# Side-chain replacements in a minibinder for an SCP2 domain-containing protein

Our target is an SCP2 domain-containing protein from a Chloroflexota bacterium.

Target sequence: MASVADIFKALPSRFNAEKAGSFNASVLFDLSGDDGGQWHVVIANGQCDVGEGSIDNPTATIRMAASDYADMVSGKLNPMAAFMTGKVKVEGDLNTVMKFQQIFGM

Starting binder sequence: DEALEELLDEFVDIANKIKKDYKGKPKDDVAKIVKKKAREIVKKHPDFSFRVKYREEYKIFFVIFRDKNGNKVVFGFHFDDDGRLDYINAEMD

A model of the two together, with the target as the first chain:
């Protein structure tokens, strides 16, 4: 199982600049449990920057178990199933979260 | 699918307003306004339909929009342990 750090390190390779366009936002991932932690993704100027730790005033925050996030990325957990069983909590701007999914294919 | 993404964007704006206006409100109040807004959306987008579903075990009220090809967008209105609107999520299938 890839670590959360490995997942976020690889995240820029999934970035679709065409879908991002002029979209600017920041998303905080607050992952609980073992291998948990905070990670941020900043989308600006057709680029993304990924880093460990919190950021001030994120446009949206996604809260979920680190193990569920890893399972989603690896294909073990279907994103719709995670959504329909309440495994993903979204705080802040829902438009940003939906756009994030479009930009990164998630 | 351009039409599905347009509906998504439109209802996301509506859902955000419901989240703000109905924060802390009980399920029946939220369900009523969600259904009203969903009906208004499908009037604008006649190739789409919607249905609703409540999952008591997870405390989520779903509104599911479906196009004529079977593609769907699902909005989940999540309620806390006190039965009050807490947050909203959405997913395309």
């Amino acid at each position: 199982m890839a670590s959360v750090a490995d997942i976020f390190k690889a995240l820029p390779s999934r970035f679709n600049a065409e879908k991002a366009g002029s979209f600017n936002a920041s998303v905080l991932f607050d992952l609980s449990g073992d291998d948990g932690g905070q990670w941020h993704v900043v989308i600006a100027n057709g680029q993304c920057d990924v880093g460990e730790g919190s950021i001030d005033n994120p446009t949206a925050t996604i809260r979920m178990a680190a193990s569920d996030y890893a399972d989603m990325v690896s294909g073990k957990l279907n994103p719709m199933a995670a959504f329909m069983t309440g495994k993903v909590k979204v705080e802040g701007d829902l438009n940003t979260v939906m756009k994030f999914q479009q930009i990164f294919g998630m | 699918d351009e039409a599905l993404e347009e509906l998504l964007d439109e209802f996301v704006d509506i859902a955000n307003k419901i989240k703000k206006d109905y924060k802390g409100k009980p399920k029946d109040d939220v369900a009523k306004i969600v259904k009203k807004k969903a009906r208004e959306i499908v009037k604008k987008h006649p190739d789409f339909s919607f249905r609703v579903k409540y999952r008591e075990e997870y405390k989520i009220f779903f509104v599911i929009f479906r196009d004529k090809n079977g593609n769907k967008v699902v909005f989940g209105f999540h309620f806390d342990d006190d039965g009050r609107l807490d947050y909203i999520n959405a997913e395309m299938d």

Every structure and outcome here is a computational prediction about the interface, and none is a measurement.

1. We begin with Glu91→Lys, in the binder's fourth strand, and predicted affinity rises. The glutamate lies against target Met80 and Phe83 and hydrogen-bonds to Gln101. Lysine keeps that packing, adds target Pro79, and bonds instead to the backbone of Met106, at the end of the target chain, which may suit a positive charge. Meanwhile the backbone of binder Ala90 gains a hydrogen bond to target Gln101, and binder Tyr87 loses its bond to the backbone of target Val88. This mutant becomes the parent, the design we build on.

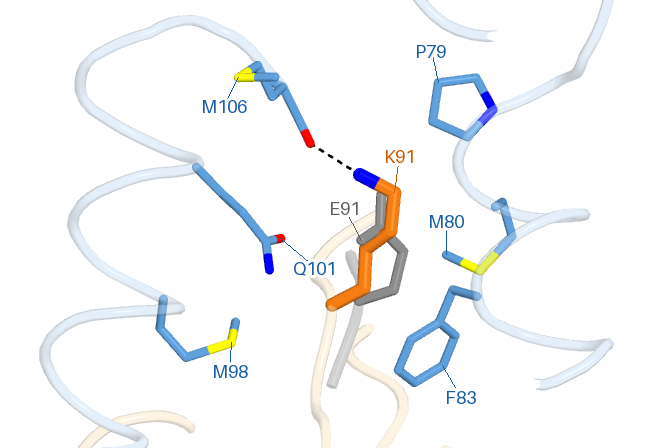
Glu91→Lys, with the old side chain in gray, the new one in orange, and target residues including Pro79, Met80, Phe83 and Met106 in blue. Dashes in these pictures mark polar contacts in a single prediction; some don't hold up in repeat predictions, and the text doesn't count them.

2. The next mutant combines Phe62→Leu and Phe75→Met, in the second and third strands, and is predicted to be deleterious. Binder Phe62 rests on target Phe83 and Met84, whereas leucine reaches only Met84. Methionine at 75 still meets target Leu94, and binder Ile60 gains contact with target Met84 and Thr85. Losing the aromatic contact with Phe83 is a plausible cost, though we cannot separate the replacements. We keep the parent.

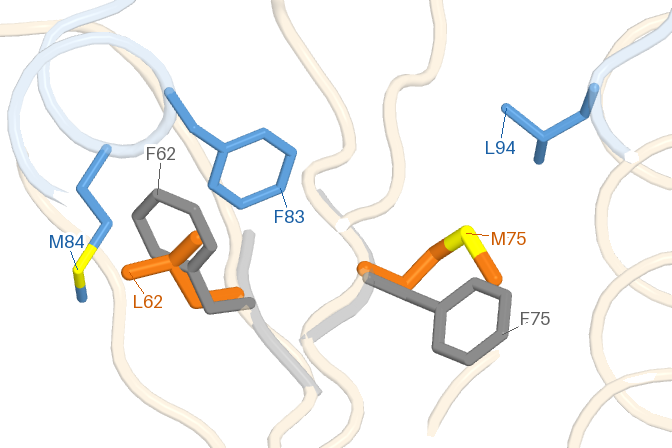
Phe62→Leu and Phe75→Met beside target Phe83, Met84 and Leu94.

3. With Tyr87→Trp and Met92→Tyr, both in the fourth strand, predicted affinity falls. Binder Tyr87 leans on target Lys89, and the larger tryptophan extends to Gly86 and Val88 as well. Binder Met92 only grazes the target, while tyrosine there settles against its Gln102. Binder Ile88 also picks up target Leu94. These added contacts do not explain the decline, and neither replacement is kept.

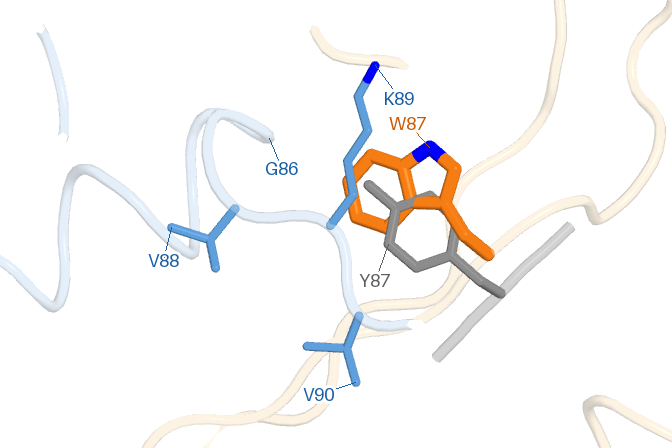
Tyr87→Trp with target Gly86, Val88, Lys89 and Val90.

4. Tyr58→Arg, in a binder loop, is predicted to be deleterious. Tyrosine sits against target Thr85, and arginine preserves that contact while adding a hydrogen bond to the same residue's backbone. Binder Arg55 also gains a bond to the backbone of target Met84. Holding a long, charged side chain in place may cost more than these bonds return, but the contacts alone give no reason. The parent stands.

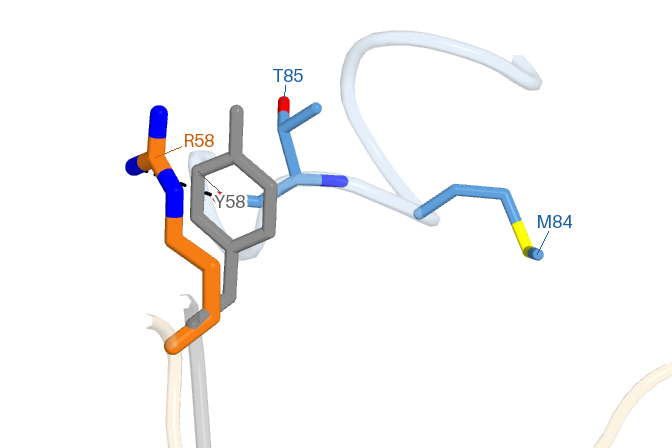
Tyr58→Arg near target Met84 and Thr85.

5. Back in the fourth strand, Lys91→Leu lowers predicted affinity. Leucine still covers target Met80 and Phe83, but it misses Pro79, and its side chain cannot hydrogen-bond to the Met106 backbone. Binder Phe75 also loses contact with target Leu94. We can infer that this position benefits from reach and a polar tip as well as hydrocarbon packing, and lysine stays.

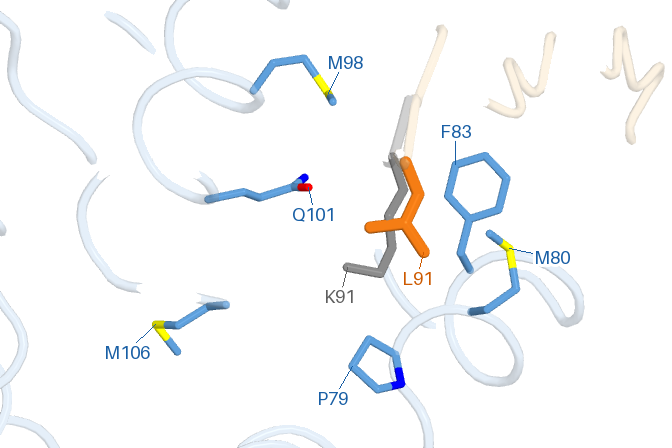
Lys91→Leu among target Pro79, Met80, Phe83 and Met106.

6. In the binder's first helix, Ala15→Val is predicted to be neutral. Both alanine and valine merely brush target Leu94. Elsewhere, binder Met92 gains contact with target Met98 while binder Val12 loses contact with target Leu94, changes that may offset each other. We stay with alanine.

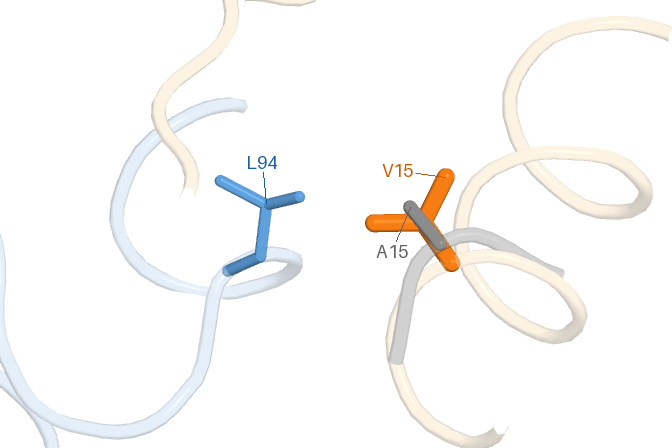
Ala15→Val next to target Leu94.

7. At the same position we try Ala15→Glu, and predicted affinity falls sharply. The mutant cannot be placed reliably on the target, so there are no new contacts to read. The parent's alanine is close to target Leu94, and a carboxylate beside that nonpolar side chain might have to shed water without finding a partner. The replacement is dropped.

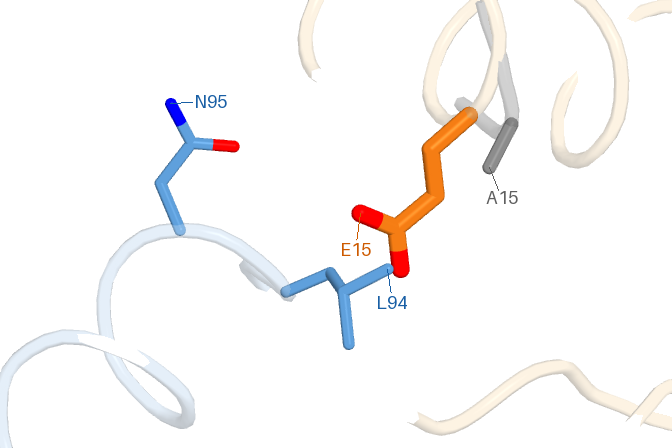
Ala15→Glu, overlaid on the parent's pose, with target Leu94 and Asn95.

8. The pair Tyr58→Leu and Phe75→Arg, in the loop and the third strand, is predicted to be strongly deleterious. In the parent these positions touch target Thr85 and Leu94, respectively, but the mutant yields no trustworthy arrangement of the complex. Putting a charge where phenylalanine meets a leucine is a reasonable suspect, although the loop replacement may contribute. The parent is unchanged.

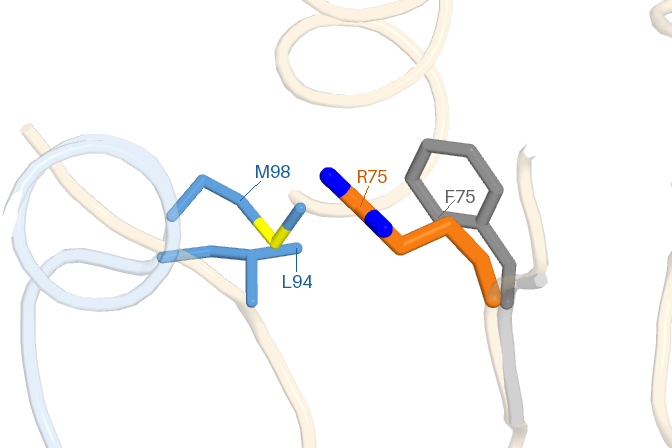
Phe75→Arg, overlaid on the parent's pose, with target Leu94 and Met98.

9. Now take Asn89→Ile, in the fourth strand: predicted affinity falls. Asparagine fits against target Phe83 and Val90 and hydrogen-bonds to the backbone of Val88. Isoleucine retains the packing but has no amide to make that bond. The lost polar group, or the branched shape that takes its place, could account for the result. We retain asparagine.

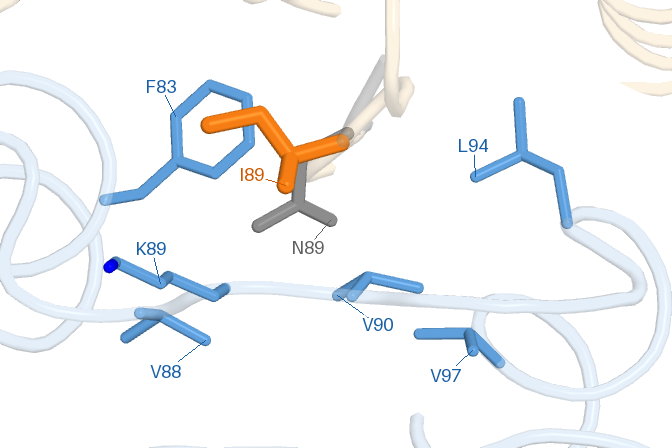
Asn89→Ile with target residues including Phe83, Val88 and Val90.

10. Lys91→Arg leaves predicted affinity about where it is. Arginine reproduces the lysine's contacts, lying along target Pro79, Met80 and Phe83 and bonding to the backbone of Met106. Set beside glutamate and leucine, this suggests that the site favors a long side chain ending in a positively charged hydrogen-bond donor, with either basic residue serving. The parent keeps lysine.

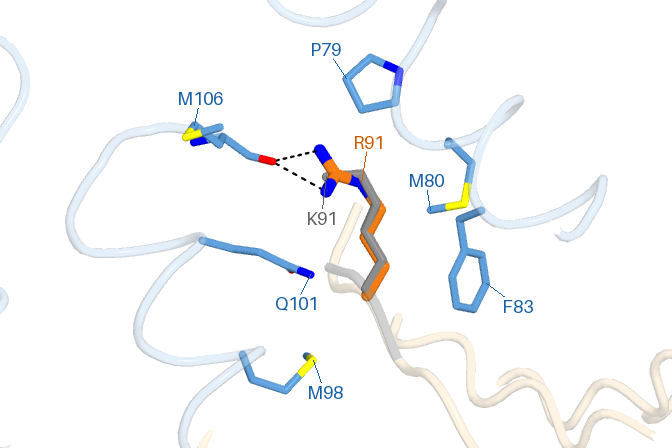
Lys91→Arg beside target Pro79, Met80, Phe83 and Met106.

11. One residue along the strand, Met92→Ile is predicted to be neutral. Methionine only skims target Met80, Met98, Gln101 and Gln102. Isoleucine makes fuller contact with Met98 and Gln102, and its backbone hydrogen-bonds to Gln101. The closer fit brings no clear predicted gain, for reasons the contacts do not reveal, and methionine remains.

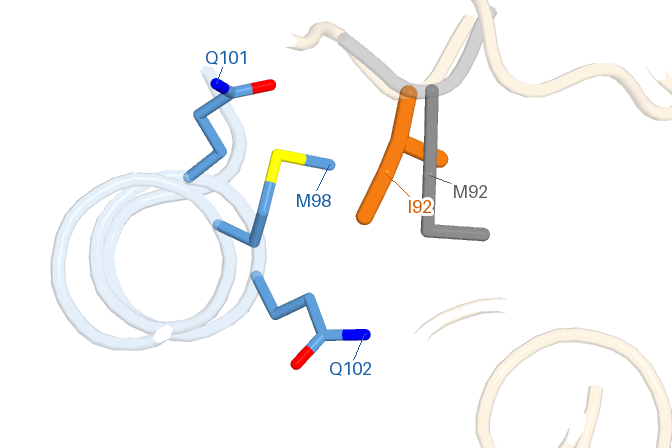
Met92→Ile with target Met98, Gln101 and Gln102.

12. Asn89→Gln, which lengthens this strand residue by a methylene, is predicted to be deleterious. Glutamine touches target Phe83, Val88 and Val90, but the hydrogen bond to the Val88 backbone is gone. So simply carrying an amide is not enough. Together with the isoleucine mutant, this points to a preference for asparagine's particular length and shape, and we keep it.

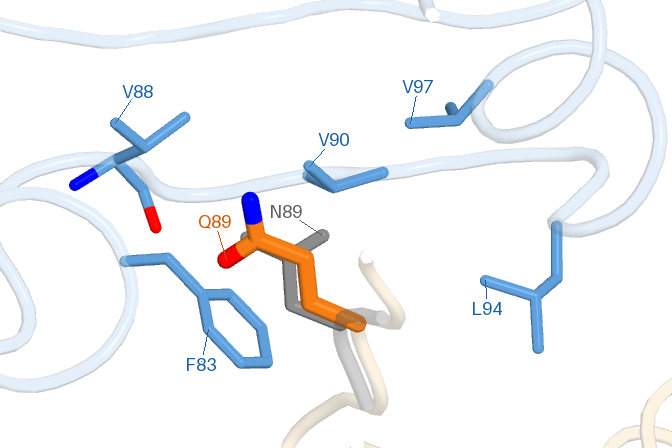
Asn89→Gln among target Phe83, Val88, Val90, Leu94 and Val97.

13. For Val12→Thr, in the first helix, predicted affinity is essentially unchanged. Threonine has nearly the same branched shape as valine, and both nestle against target Leu94 and Asn95. This partly polar patch appears to tolerate a hydroxyl in place of a methyl group. We continue with valine.

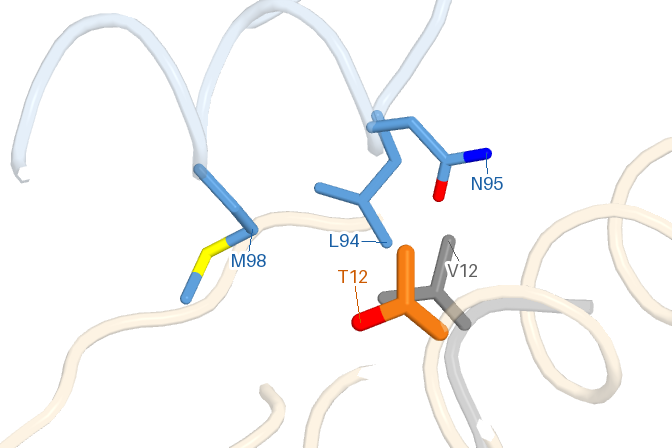
Val12→Thr near target Leu94, Asn95 and Met98.

14. Ala90→Lys, in the fourth strand, is predicted to be severely deleterious. The parent's alanine tucks against target Leu94 and Met98, with its backbone bonded to Gln101. With lysine, the prediction finds no dependable binding position. A long, charged side chain probably cannot fit the nonpolar space that a methyl group occupies, even though lysine suits the very next position. Alanine stays.

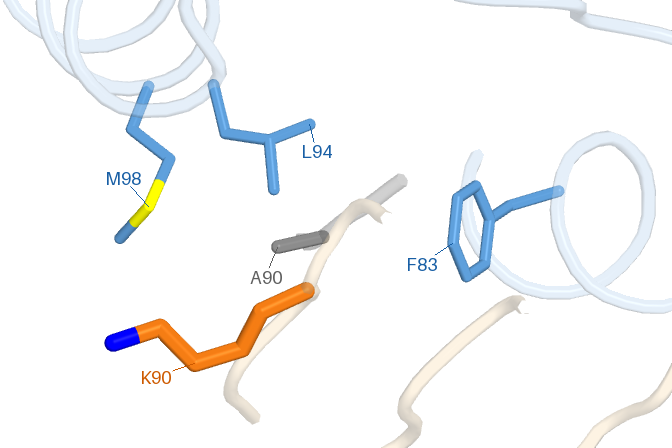
Ala90→Lys with target Phe83, Leu94 and Met98.

15. Tyr58→His in the loop comes together with Val74→Ile in the third strand, and the combination is predicted to be beneficial. Histidine maintains the contact with target Thr85 and adds a hydrogen bond to its backbone. Isoleucine keeps valine's contacts with target Met80 and Phe83 and extends to Met84, covering more of that hydrophobic patch. Arginine at 58 makes the same kind of bond yet fares worse than tyrosine, so the bond alone is no guarantee, and neither replacement can be credited separately. Both enter the new parent.

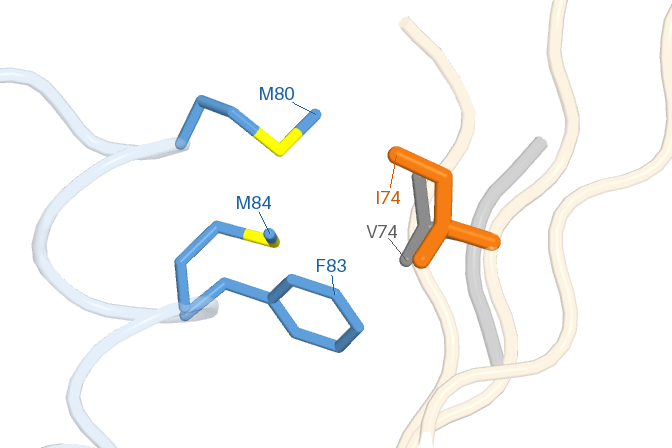
Val74→Ile beside target Met80, Phe83 and Met84.

16. On this parent, Ala15→Leu makes predicted affinity fall. Leucine reaches from the first helix to lie against target Leu94, which alanine hardly meets. Binder Asn16 gains hydrogen bonds to target Asp93 and the Leu94 backbone, and binder Met92 gains contact with target Met98. None of this explains the loss. Since valine, glutamate and leucine all fail to improve on alanine, extra bulk seems to offer nothing here, and the parent stands.

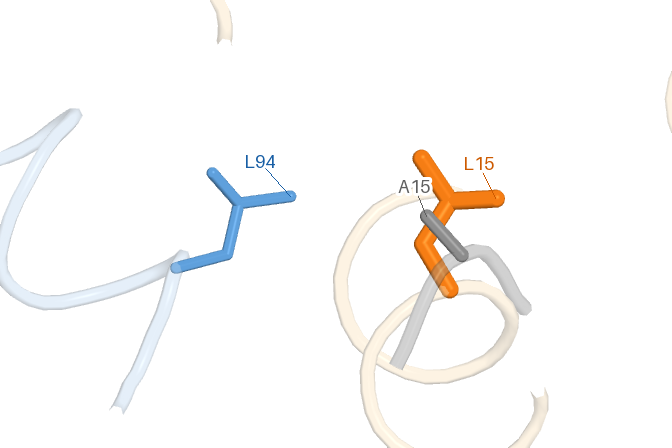
Ala15→Leu next to target Leu94.

17. A mutant carrying Phe62→Met and Tyr87→Trp is predicted to be deleterious. Methionine, like leucine before it, holds target Met84 but loses Phe83. Tryptophan again spreads from target Lys89 to Gly86 and Val88. Binder Ile88 gains a backbone-to-backbone hydrogen bond with target Val90, and binder Asn89 bonds to the backbone of target Phe83. Binder Met92 also meets target Met98. Against that, binder Lys19 loses its bond to the backbone of target Gly92, and the salt bridge from binder Asp86 to target Lys89 breaks. The losses may outweigh the gains, but either replacement could be responsible, and we keep neither.

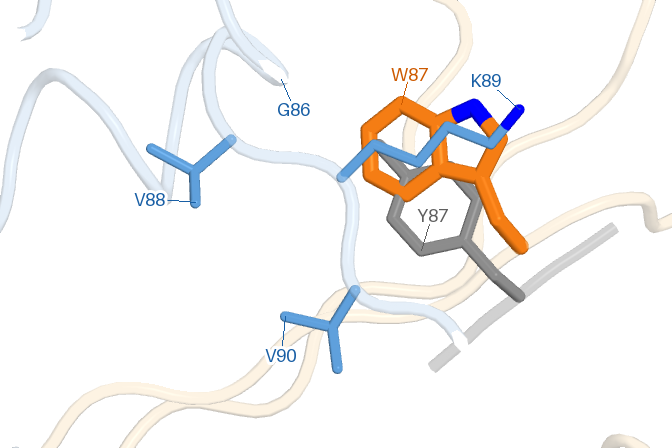
Tyr87→Trp alongside target Gly86, Val88, Lys89 and Val90.

18. With Leu8→Thr, in the first helix, predicted affinity rises. Leucine presses against target Met98, while the smaller, more polar threonine scarcely reaches it. Binder Asn89 also loses its hydrogen bond to the backbone of target Val88. The contacts do not account for the improvement, and they caution us against treating that bond as essential. This mutant becomes the parent.

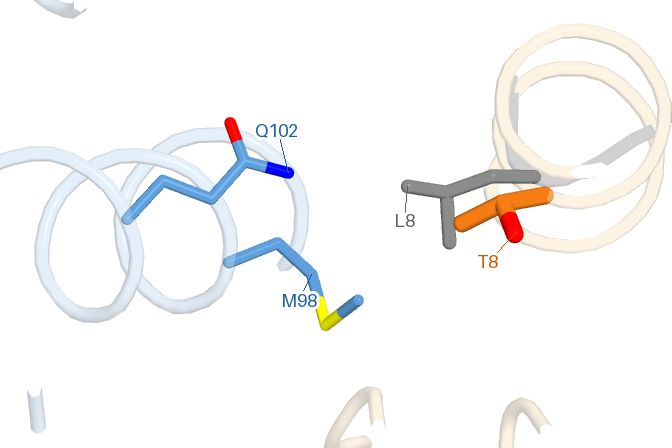
Leu8→Thr with target Met98 and Gln102.

19. Ile60→Val, in the second strand, is predicted to be deleterious. Isoleucine makes glancing contact with target Phe83, Met84, Thr85 and Gly86, and the shorter valine stays within reach of Met84 alone. The bond from binder Asn89 to the backbone of target Val88 returns without rescuing the mutant. Even light coverage of this surface may matter, and isoleucine is retained.

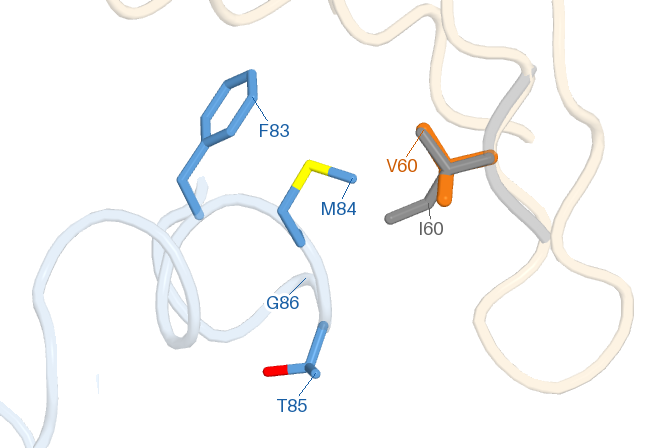
Ile60→Val near target Phe83, Met84, Thr85 and Gly86.

The best design overall is mutant 18, which carries Leu8→Thr, Tyr58→His, Val74→Ile and Glu91→Lys. It is predicted to bind far better than the starting design, and its interface is modelled with confidence.

Final binder sequence: DEALEELTDEFVDIANKIKKDYKGKPKDDVAKIVKKKAREIVKKHPDFSFRVKYREEHKIFFVIFRDKNGNKVIFGFHFDDDGRLDYINAKMD

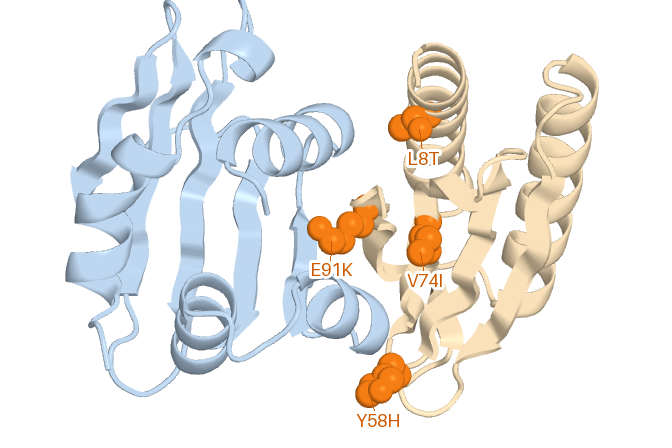
The whole final complex, with the target in pale blue, the binder in pale orange, and side chains that differ from the start as orange spheres.

So what does this target want from a binder? The predictions favor broad nonpolar coverage of its helical patch at Met80, Phe83 and Met84. The binder supplies that with Phe62 and Ile74, supported by Ile60 at the edge. At binder position 91 they favor lysine or arginine, long enough to lie across target Pro79, Met80 and Phe83 and still bond to the Met106 backbone. Binder His58 meets target Thr85, although its benefit is seen only together with Ile74.

Along the target's strand at Val88 to Val90, the favored design keeps a compact Asn89, with Tyr87 lying against target Lys89 and Asp86 forming a salt bridge to it. Around target Leu94 and Met98, the predictions favor uncharged binder residues: alanine at 90, alanine or valine at 15, valine or threonine at 12, and threonine over leucine at 8, with Phe75 retained against Leu94.

The clearest thing to avoid is a new charge near target Leu94, since every mutant with a large predicted loss puts one at binder position 15, 75 or 90. The predictions also disfavor arginine at 58, leucine at 15 or 91, valine at 60, isoleucine or glutamine at 89, and the combinations that remove Phe62 or introduce Trp87. And added contacts alone are a poor guide here, because several mutants gain packing or hydrogen bonds while their predicted affinity falls.